The target is a transcriptional regulator of the Crp/Fnr family from Azospirillaceae; proteins of this family bind DNA and switch genes on or off in response to signals.

Target sequence: MLGVVRLLEVDPWFAGLPPGCRGWFAAAARKEKLVDGQCVYRAGDPPSGLFRVLSGEVRLVSYPETGRPLTNLAARTGCWFGELSILDGGPRPHDAIAAGRSLVLHIPLADIQAMGRANPALYQHIALLACQQHRATIDHIGLMLLRSPPARLAHVLLRMAGEAPCQQLVRINREELACRIGMPRDRLSRLLEMAEQGGLIRTIHGRIEILNFEGLSSLT

The site is built around a long target helix running from Pro120 to Leu145. Much of its surface is nonpolar (Ala127, Leu128, Ala130, Ile138, Ile141, Leu145), with polar interruptions at Gln124, His134 and Arg135. Beside it lie Leu84, Leu87 and Asp88 on another helix, a strand patch of Ser62, Leu70, Thr71 and Asn72, and a loop carrying Pro91, Pro93 and His94.

The binder is an 88-residue minibinder that meets this site mainly with its second and third helices.

Starting binder: MSDYIRKFAREMSGGYTLKEIMERAFLILLEQFLEQRKIYRKMKKNRGSIDPIVFDKMEDIYLQWRRLLYRIARKYNLSEGYIEILNR

The predicted pose of the binder on its target:
């Protein structure tokens, strides 16, 4: 618990919580290890509490009525998630799926509800957290919309390379890459061919090798 | 005795009912929603020039946020004026 307190003390949202809530969060928090592909929760599930990524990545995937899955957020170290269902008591809007080995902090729903009964102002702080994450997501999508397709590809590949053990090999399937860049699969294939012909990348089964970091960076 | 203490502590923590606190939380979320609604409507008018996947992500987020606000308003019996705002 002392390690959890130290970790959370530098978190700006946590630091803004009422003092009693901060102590209660730290005492109630549980670390949960996740393997690749493990669901923290699925869309439609009742709320189970609030989560924070300690290491690794959790992807929030929604399923709009069109049937196409959308990855709305890739939550990494320091990101909170699961706050919307706490506010409305409704079903989870997303699957929360670990991408690789991950570690999350879980504050159980019963503890959040008990904290909220003792200090209802907690819900205002959770609403502020939701707004912060919403704004960041919208700004990211808006930025991706305004960039050219080559710039969007470069941005995504360079970000993923910075997170990989080998900076030159990006482990990603075509479907996920198309979703992150915001273009159909057939348009992505043409874009990858052009980037490969330009000497920026090489496509390998299940991976993309970055051949020219400076060239790719110049597109962003 | 336990219930009495909880009621007393709640009254001492600012004199606000749970409904009043949740209305303030709702208003925080509503402000963000109204800003997002302006962006979404501009994108919808120009949908033909926007990548369908990017538009679908914005629409999904917009609809989910509206649903969140609607559920809070109903759960805590907030003003019908808020429901009217959400449906504009």

Both the structures and the outcomes below are computed, not measured in a laboratory. At each step, edits were made to the best design so far, the incumbent.

## Step 1: I21E and A25V

Both edits fell on helix 2 of the binder. Ile21 packed against the target's Pro120 and Gln124, and Ala25 sat against Gln124. I21E introduced a negative charge; A25V added a little nonpolar bulk.

The pair was predicted to be a large loss for binding, so the incumbent stayed. The model found no convincing placement for the variant. Putting a charge where a greasy side chain had packed may have contributed, but the pair cannot be separated here.

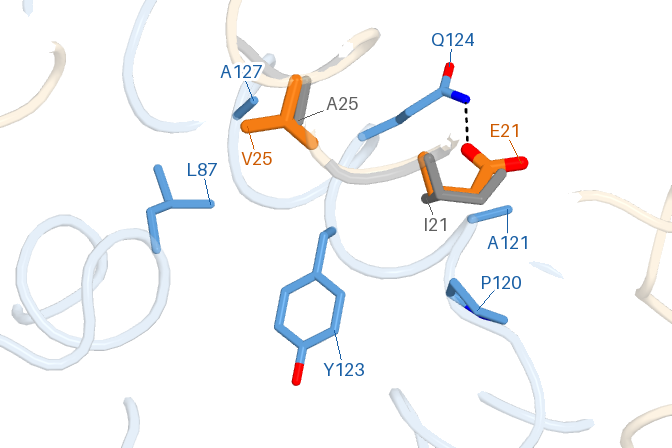
Close-up of I21E and A25V, with the old side chains gray, the new ones orange and target residues including Pro120, Tyr123 and Gln124 blue. Here and below, any dashes link polar atoms that lie close in one sampled model; only those that persist from model to model count as bonds in the text.

## Step 2: Q64R

Gln64, on helix 3, packed on the target's Pro93 and hydrogen-bonded to His94. The edit replaced this neutral side chain with a longer, positively charged one.

Given Q64R, the variant was expected to fall far short of the incumbent in binding the target, and it was dropped. No reliable pose emerged, so there are no new contacts to read. Arginine's added length and charge may have suited this loop poorly.

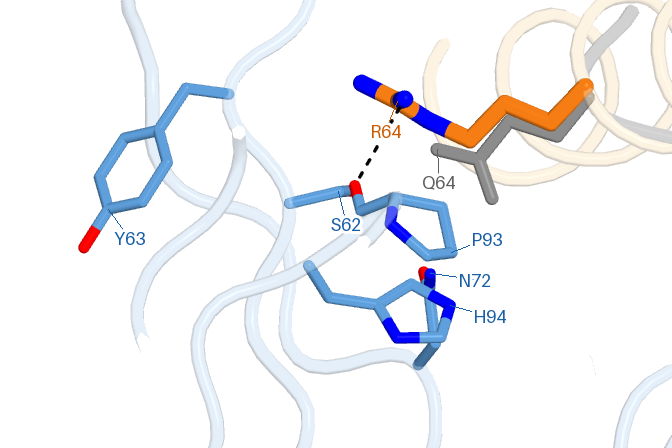
Close-up of Q64R, with the target's Ser62, Asn72, Pro93 and His94 among the residues drawn.

## Step 3: A25Q

Ala25 was a small contact against the target's Gln124. The edit put a longer, polar side chain in its place.

The A25Q change seemed to hurt badly in the modelling, and the incumbent was kept. The interface could not be placed with confidence. A likely reason is that glutamine brought both bulk and polarity to a spot that alanine had filled modestly.

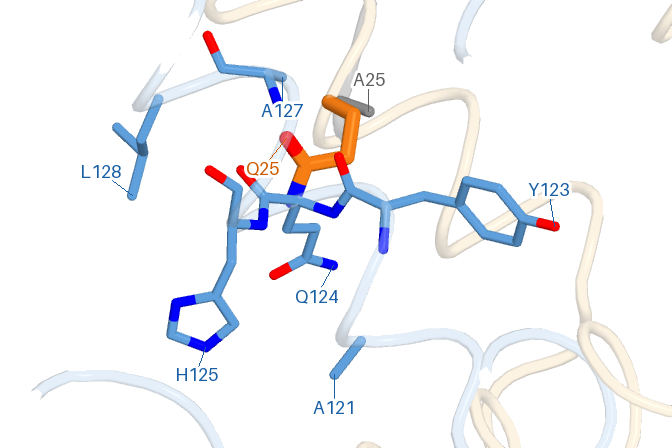
Close-up of A25Q, the variant laid onto the earlier design's pose, with the target's Tyr123, Gln124 and Ala127 among the residues drawn.

## Step 4: Q32Y and Q64E

Gln32, on helix 2, packed on the target's Cys131 and His134 and hydrogen-bonded to Arg135. Gln64 still held its place by Pro93 and His94. Q32Y brought in an aromatic ring, and Q64E a negative charge.

With Q32Y and Q64E together, predicted binding deteriorated sharply versus the incumbent, which remained in place. Again the model gave no trustworthy pose. Both edits gave up a neutral, polar side chain, but the contacts cannot say which mattered more.

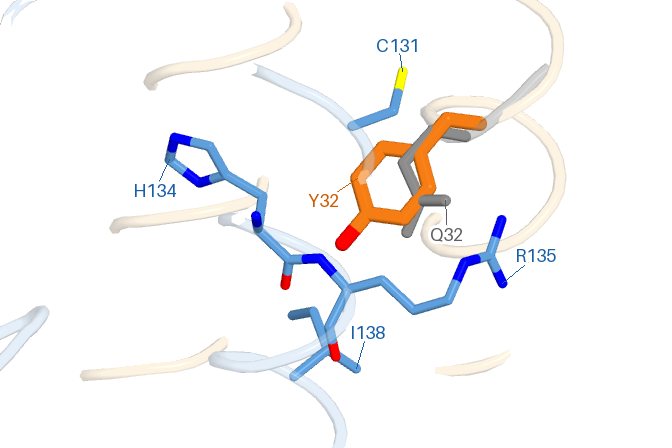
Close-up of Q32Y, with the target's Cys131, His134, Arg135 and Ile138 drawn.

## Step 5: K57M

Lys57, on helix 3, lay over the target's Leu70 and hydrogen-bonded to the backbone of Thr71. Methionine is similarly long and flexible but carries no charge.

On the matter of K57M, predicted binding improved greatly, and the edit was carried forward into a new incumbent. Met57 kept Leu70 and added contacts with Ile141 and Met144. The probable benefit was a nonpolar side chain among nonpolar neighbors, worth more than the lost hydrogen bond.

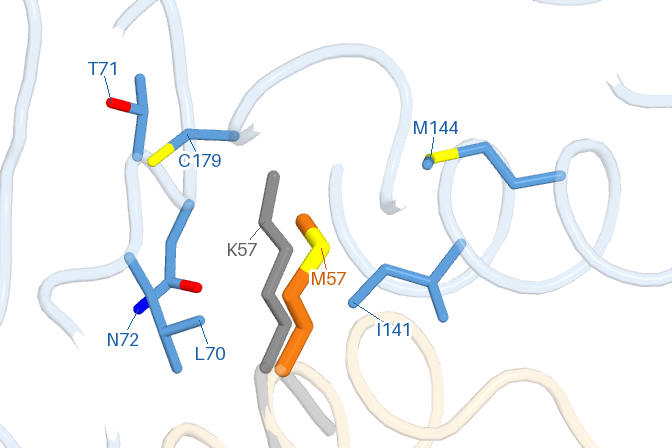
Close-up of K57M, with the target's Leu70, Thr71, Ile141 and Met144 among the residues drawn.

## Step 6: R71Y

Arg71, near the end of the helix 3 contact surface, formed a salt bridge with the target's Asp88 and packed on Pro91. The edit exchanged its positive charge for an aromatic ring.

R71Y was predicted to be a heavy loss for binding, and the incumbent stood. The modelled pose was no longer dependable. Tyrosine cannot form a salt bridge with Asp88, and its rigid ring may have fitted less easily than arginine's flexible chain.

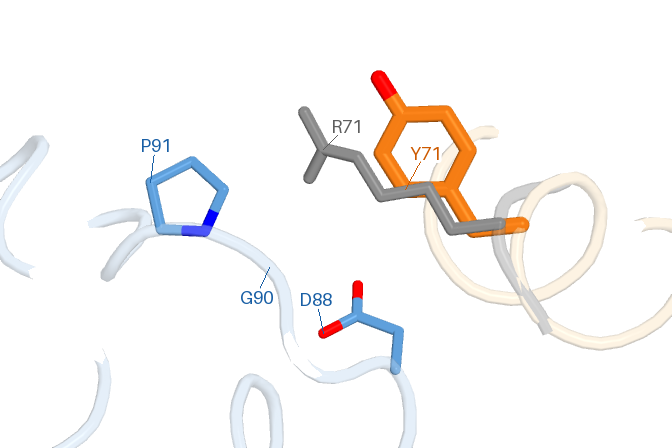
Close-up of R71Y, with the target's Asp88, Gly90 and Pro91 drawn.

## Step 7: M12H and M58Q

Met12, on helix 1, made only a marginal contact with the target's Gln124. Met58, on helix 3, packed on Ile138 and Ile141. Both edits replaced methionine with something more polar.

Given M12H and M58Q, the variant was expected to fall short of the incumbent in binding the target, and it was not kept. His12 had no lasting contact, and Gln58 retained only a faint one with Ile141. Polarity beside two isoleucines is a plausible cause, though the edits were not tested apart.

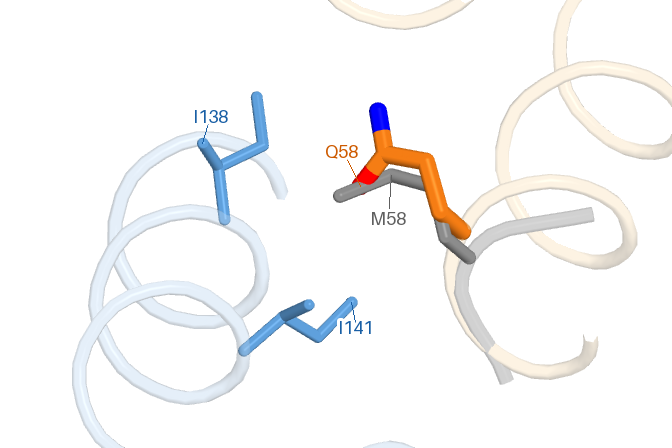
Close-up of M58Q, with the target's Ile138 and Ile141 drawn.

## Step 8: A9R and R24N

Ala9, on helix 1, had no steady contact with the target, while Arg24, on helix 2, only grazed Gln124. A9R added a positive charge and R24N removed one.

Together the changes seemed to hurt in the modelling, and the incumbent stayed. Arg9 made a slight contact with Ala118, and Asn24 packed more firmly on Gln124. These contacts do not explain the decline.

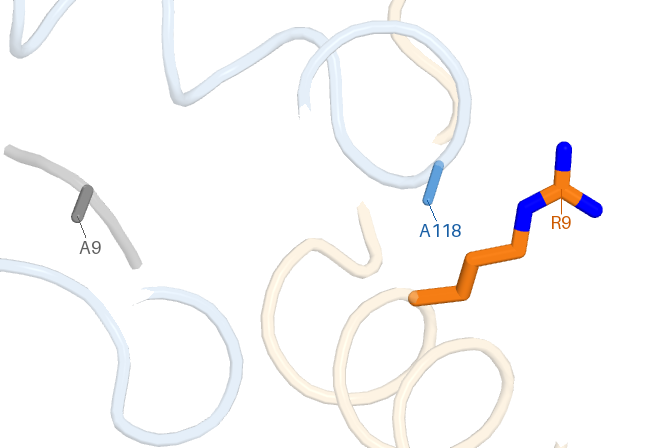
Close-up of A9R, the old binder laid onto the new pose, with the target's Ala118 drawn.

## Step 9: I53M

Ile53, at the start of the helix 3 contact surface, packed on the target's Arg68, Gly182, Met183 and Pro184. The edit swapped one nonpolar side chain for a more flexible one.

With I53M, predicted binding held steady versus the incumbent, so the edit was not adopted. Met53 made only light contact with Arg68 and Leu70. That so much contact could go at little predicted cost suggests this edge contributed little.

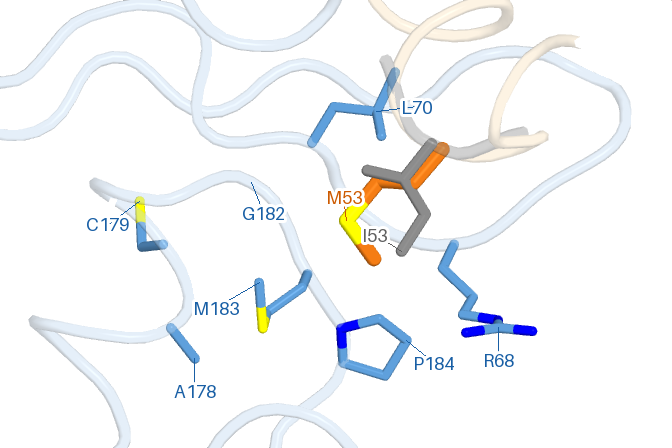
Close-up of I53M, with the target's Arg68, Leu70, Gly182, Met183 and Pro184 among the residues drawn.

## Step 10: Q64Y

Gln64 still packed on the target's Pro93 and hydrogen-bonded to His94. This edit offered a large aromatic ring at the same place.

On the matter of Q64Y, predicted binding suffered severely, and the incumbent was retained. Tyr64 packed on Leu84 and Pro93, but nearby hydrogen bonds from Gln32 to His134 and from Asp60 to Asn72 disappeared. The ring's bulk may have disturbed its neighbors.

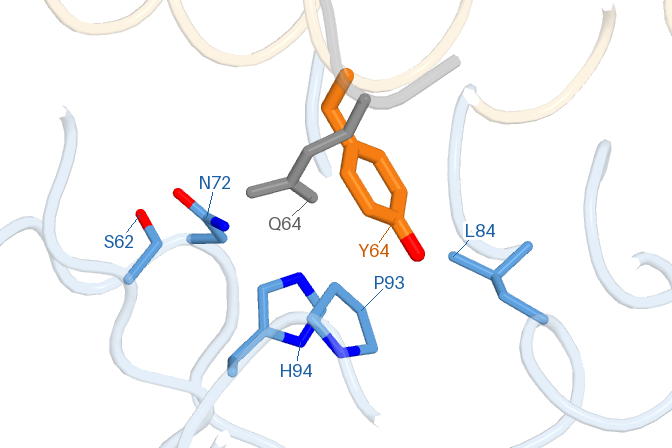
Close-up of Q64Y, with the target's Asn72, Leu84, Pro93 and His94 among the residues drawn.

## Step 11: D56L and Q64I

Asp56, on helix 3, packed on the target's Leu70, while Gln64 kept its contacts with Pro93 and His94. Both edits introduced nonpolar side chains of moderate size.

The pair was predicted to be a clear gain for binding, and both edits were carried forward. Ile64 packed on Pro93 and His94 without the hydrogen bond; Leu56 touched Thr66 and Leu70 only lightly. Greasier contact at position 64 is a reasonable explanation, but the credit cannot be divided.

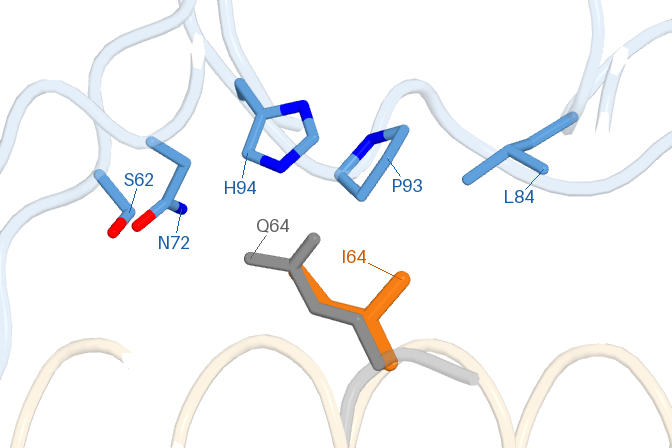
Close-up of Q64I, with the target's Asn72, Leu84, Pro93 and His94 among the residues drawn.

## Step 12: A25V and Q36S

In the new incumbent, Ala25 lightly touched the target's Tyr123, Gln124 and Ala127. Gln36, further along helix 2, packed on His134 and Ile138. A25V enlarged one side chain, and Q36S shortened the other.

Given both edits, the variant was expected to equal the incumbent in binding the target, and it did not replace it. Val25 packed more fully on the same three residues, and Ser36 hydrogen-bonded to His134. Gln32 lost its own bond to His134, a possible offset.

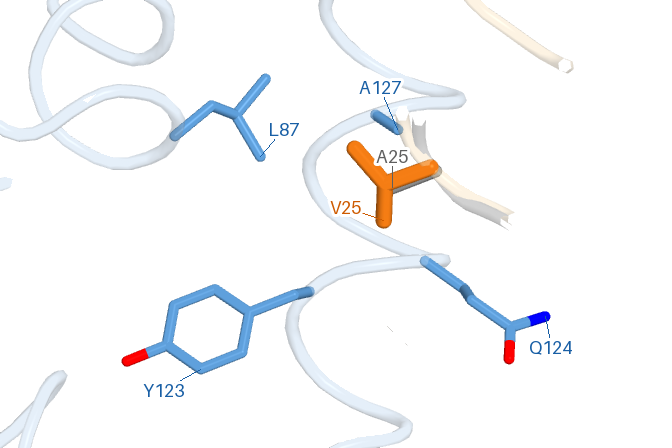
Close-up of A25V, made alongside Q36S, with the target's Leu87, Tyr123, Gln124 and Ala127 drawn.

## Step 13: A25V and Q32E

Ala25 again made its light contacts. Gln32 packed on the target's Cys131 and His134, with a hydrogen bond to His134. Q32E kept a similar size but added a negative charge.

Together the changes seemed to do nothing for predicted binding, and the incumbent stayed. Glu32 kept those contacts and gained a salt bridge with Arg135, as opposite charges allow. Val25 again packed more firmly, yet neither gain showed in the outcome.

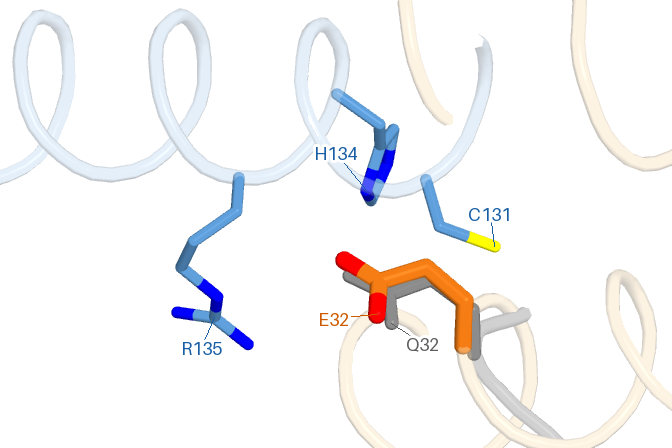
Close-up of Q32E, with the target's Cys131, His134 and Arg135 drawn.

## Step 14: Q32W

Gln32 had the same contacts with the target's Cys131 and His134. This edit placed a very large aromatic side chain there.

With Q32W, predicted binding deteriorated markedly versus the incumbent, which was kept. Trp32 packed on Cys131 and Arg135 but lost His134 altogether, including the hydrogen bond. Tryptophan was probably too bulky to preserve the polar contact glutamine had made.

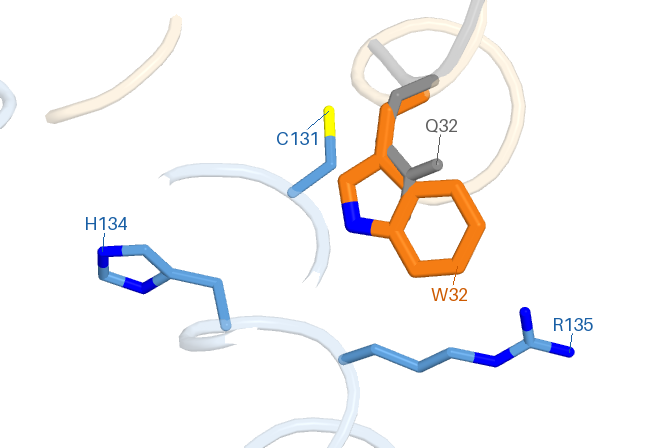
Close-up of Q32W, with the target's Cys131, His134 and Arg135 drawn.

## Step 15: L18W and L29Y

Leu18 packed on the target's Tyr123, and Leu29 on Leu87 and Ala127, both from helix 2. Each edit exchanged leucine for a larger aromatic residue.

On the matter of L18W with L29Y, predicted binding suffered greatly, and the incumbent remained. Trp18 added Pro120 and Tyr29 added Ala130, but the whole binder shifted and contacts were lost elsewhere. The extra bulk may have forced that shift, though neither edit can be blamed alone.

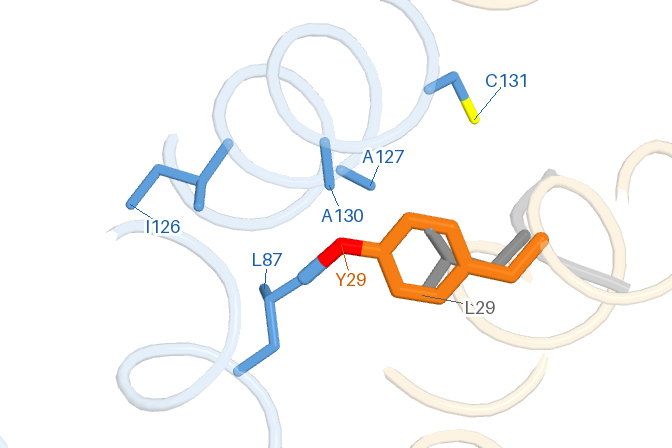
Close-up of L29Y, with the target's Leu87, Ala127 and Ala130 among the residues drawn.

## Step 16: I21R and R71N

Ile21 now packed on the target's Pro120 and Ala121. Arg71 held its salt bridge with Asp88 and its contact with Pro91. I21R added a positive charge, while R71N removed one.

The pair was predicted to be binding-neutral, so the incumbent stood. Arg21 kept its packing and gained a hydrogen bond to Gln124; Asn71 lost the salt bridge but hydrogen-bonded to Asp88. Gains and losses may have balanced.

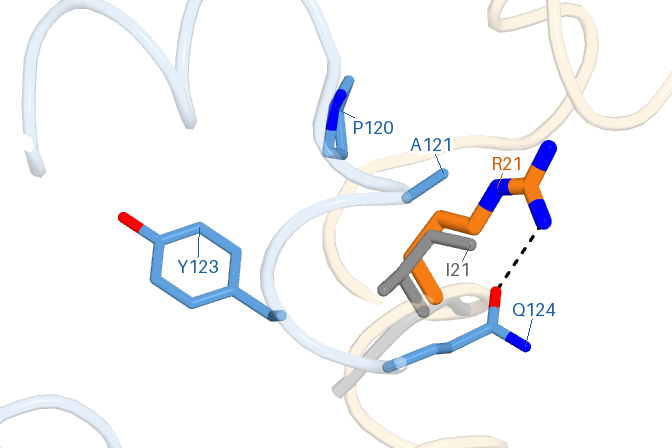
Close-up of I21R, with the target's Pro120, Ala121, Tyr123 and Gln124 drawn.

## Step 17: A25V

Ala25 lightly touched the target's Tyr123, Gln124 and Ala127. Here A25V was made alone.

Given A25V, the variant was expected to equal the incumbent in binding the target, and the incumbent stayed. Val25 packed on all three residues, but Ile28 lost its contacts with Gln124 and Leu128. The local gain may simply have been offset nearby.

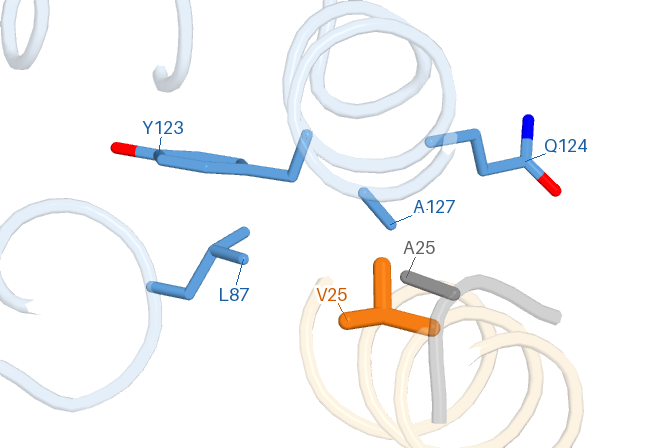
Close-up of A25V, made alone, with the target's Leu87, Tyr123, Gln124 and Ala127 drawn.

## The best design

The best design was the one from step 11, carrying K57M, D56L and Q64I. It was predicted to bind far better than the starting binder.

Final binder: MSDYIRKFAREMSGGYTLKEIMERAFLILLEQFLEQRKIYRKMKKNRGSIDPIVFLMMEDIYLIWRRLLYRIARKYNLSEGYIEILNR

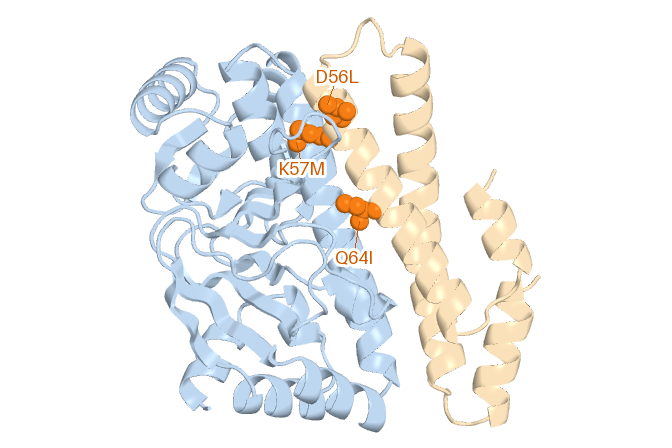
The whole final complex, with the target pale blue, the binder pale orange and the side chains that differ from the start shown as orange spheres.

## What this target wants from a binder

The predictions favor a nonpolar core on helix 3. Position 57 wants a flexible, uncharged side chain such as methionine against Leu70, Ile141 and Met144; this is the clearest lesson, because K57M was tested alone. Met58 appears to suit Ile138 and Ile141, although its polar replacement was tried only alongside another edit.

Position 64, facing Pro93 and His94, favors a neutral side chain of moderate size. Isoleucine came with the improvement, shared with D56L, while arginine and tyrosine each failed alone and glutamate failed in a pair.

On helix 2, position 32 favors a polar side chain of glutamine's size near His134 and Arg135. Glutamate was tolerated, whereas tryptophan alone, and tyrosine in a pair, did badly. Position 25 accepts alanine or valine, but glutamine was predicted to be costly. Leu18 and Leu29 are best left as they are, since enlarging both together went poorly.

At position 71, a partner for Asp88 seems useful: arginine served well, asparagine was tolerated in a pair, and tyrosine was not. What to avoid, then, is bulky aromatic residues at positions 32, 64 and 71, and charge at position 64. A new contact alone is no guarantee of better predicted binding.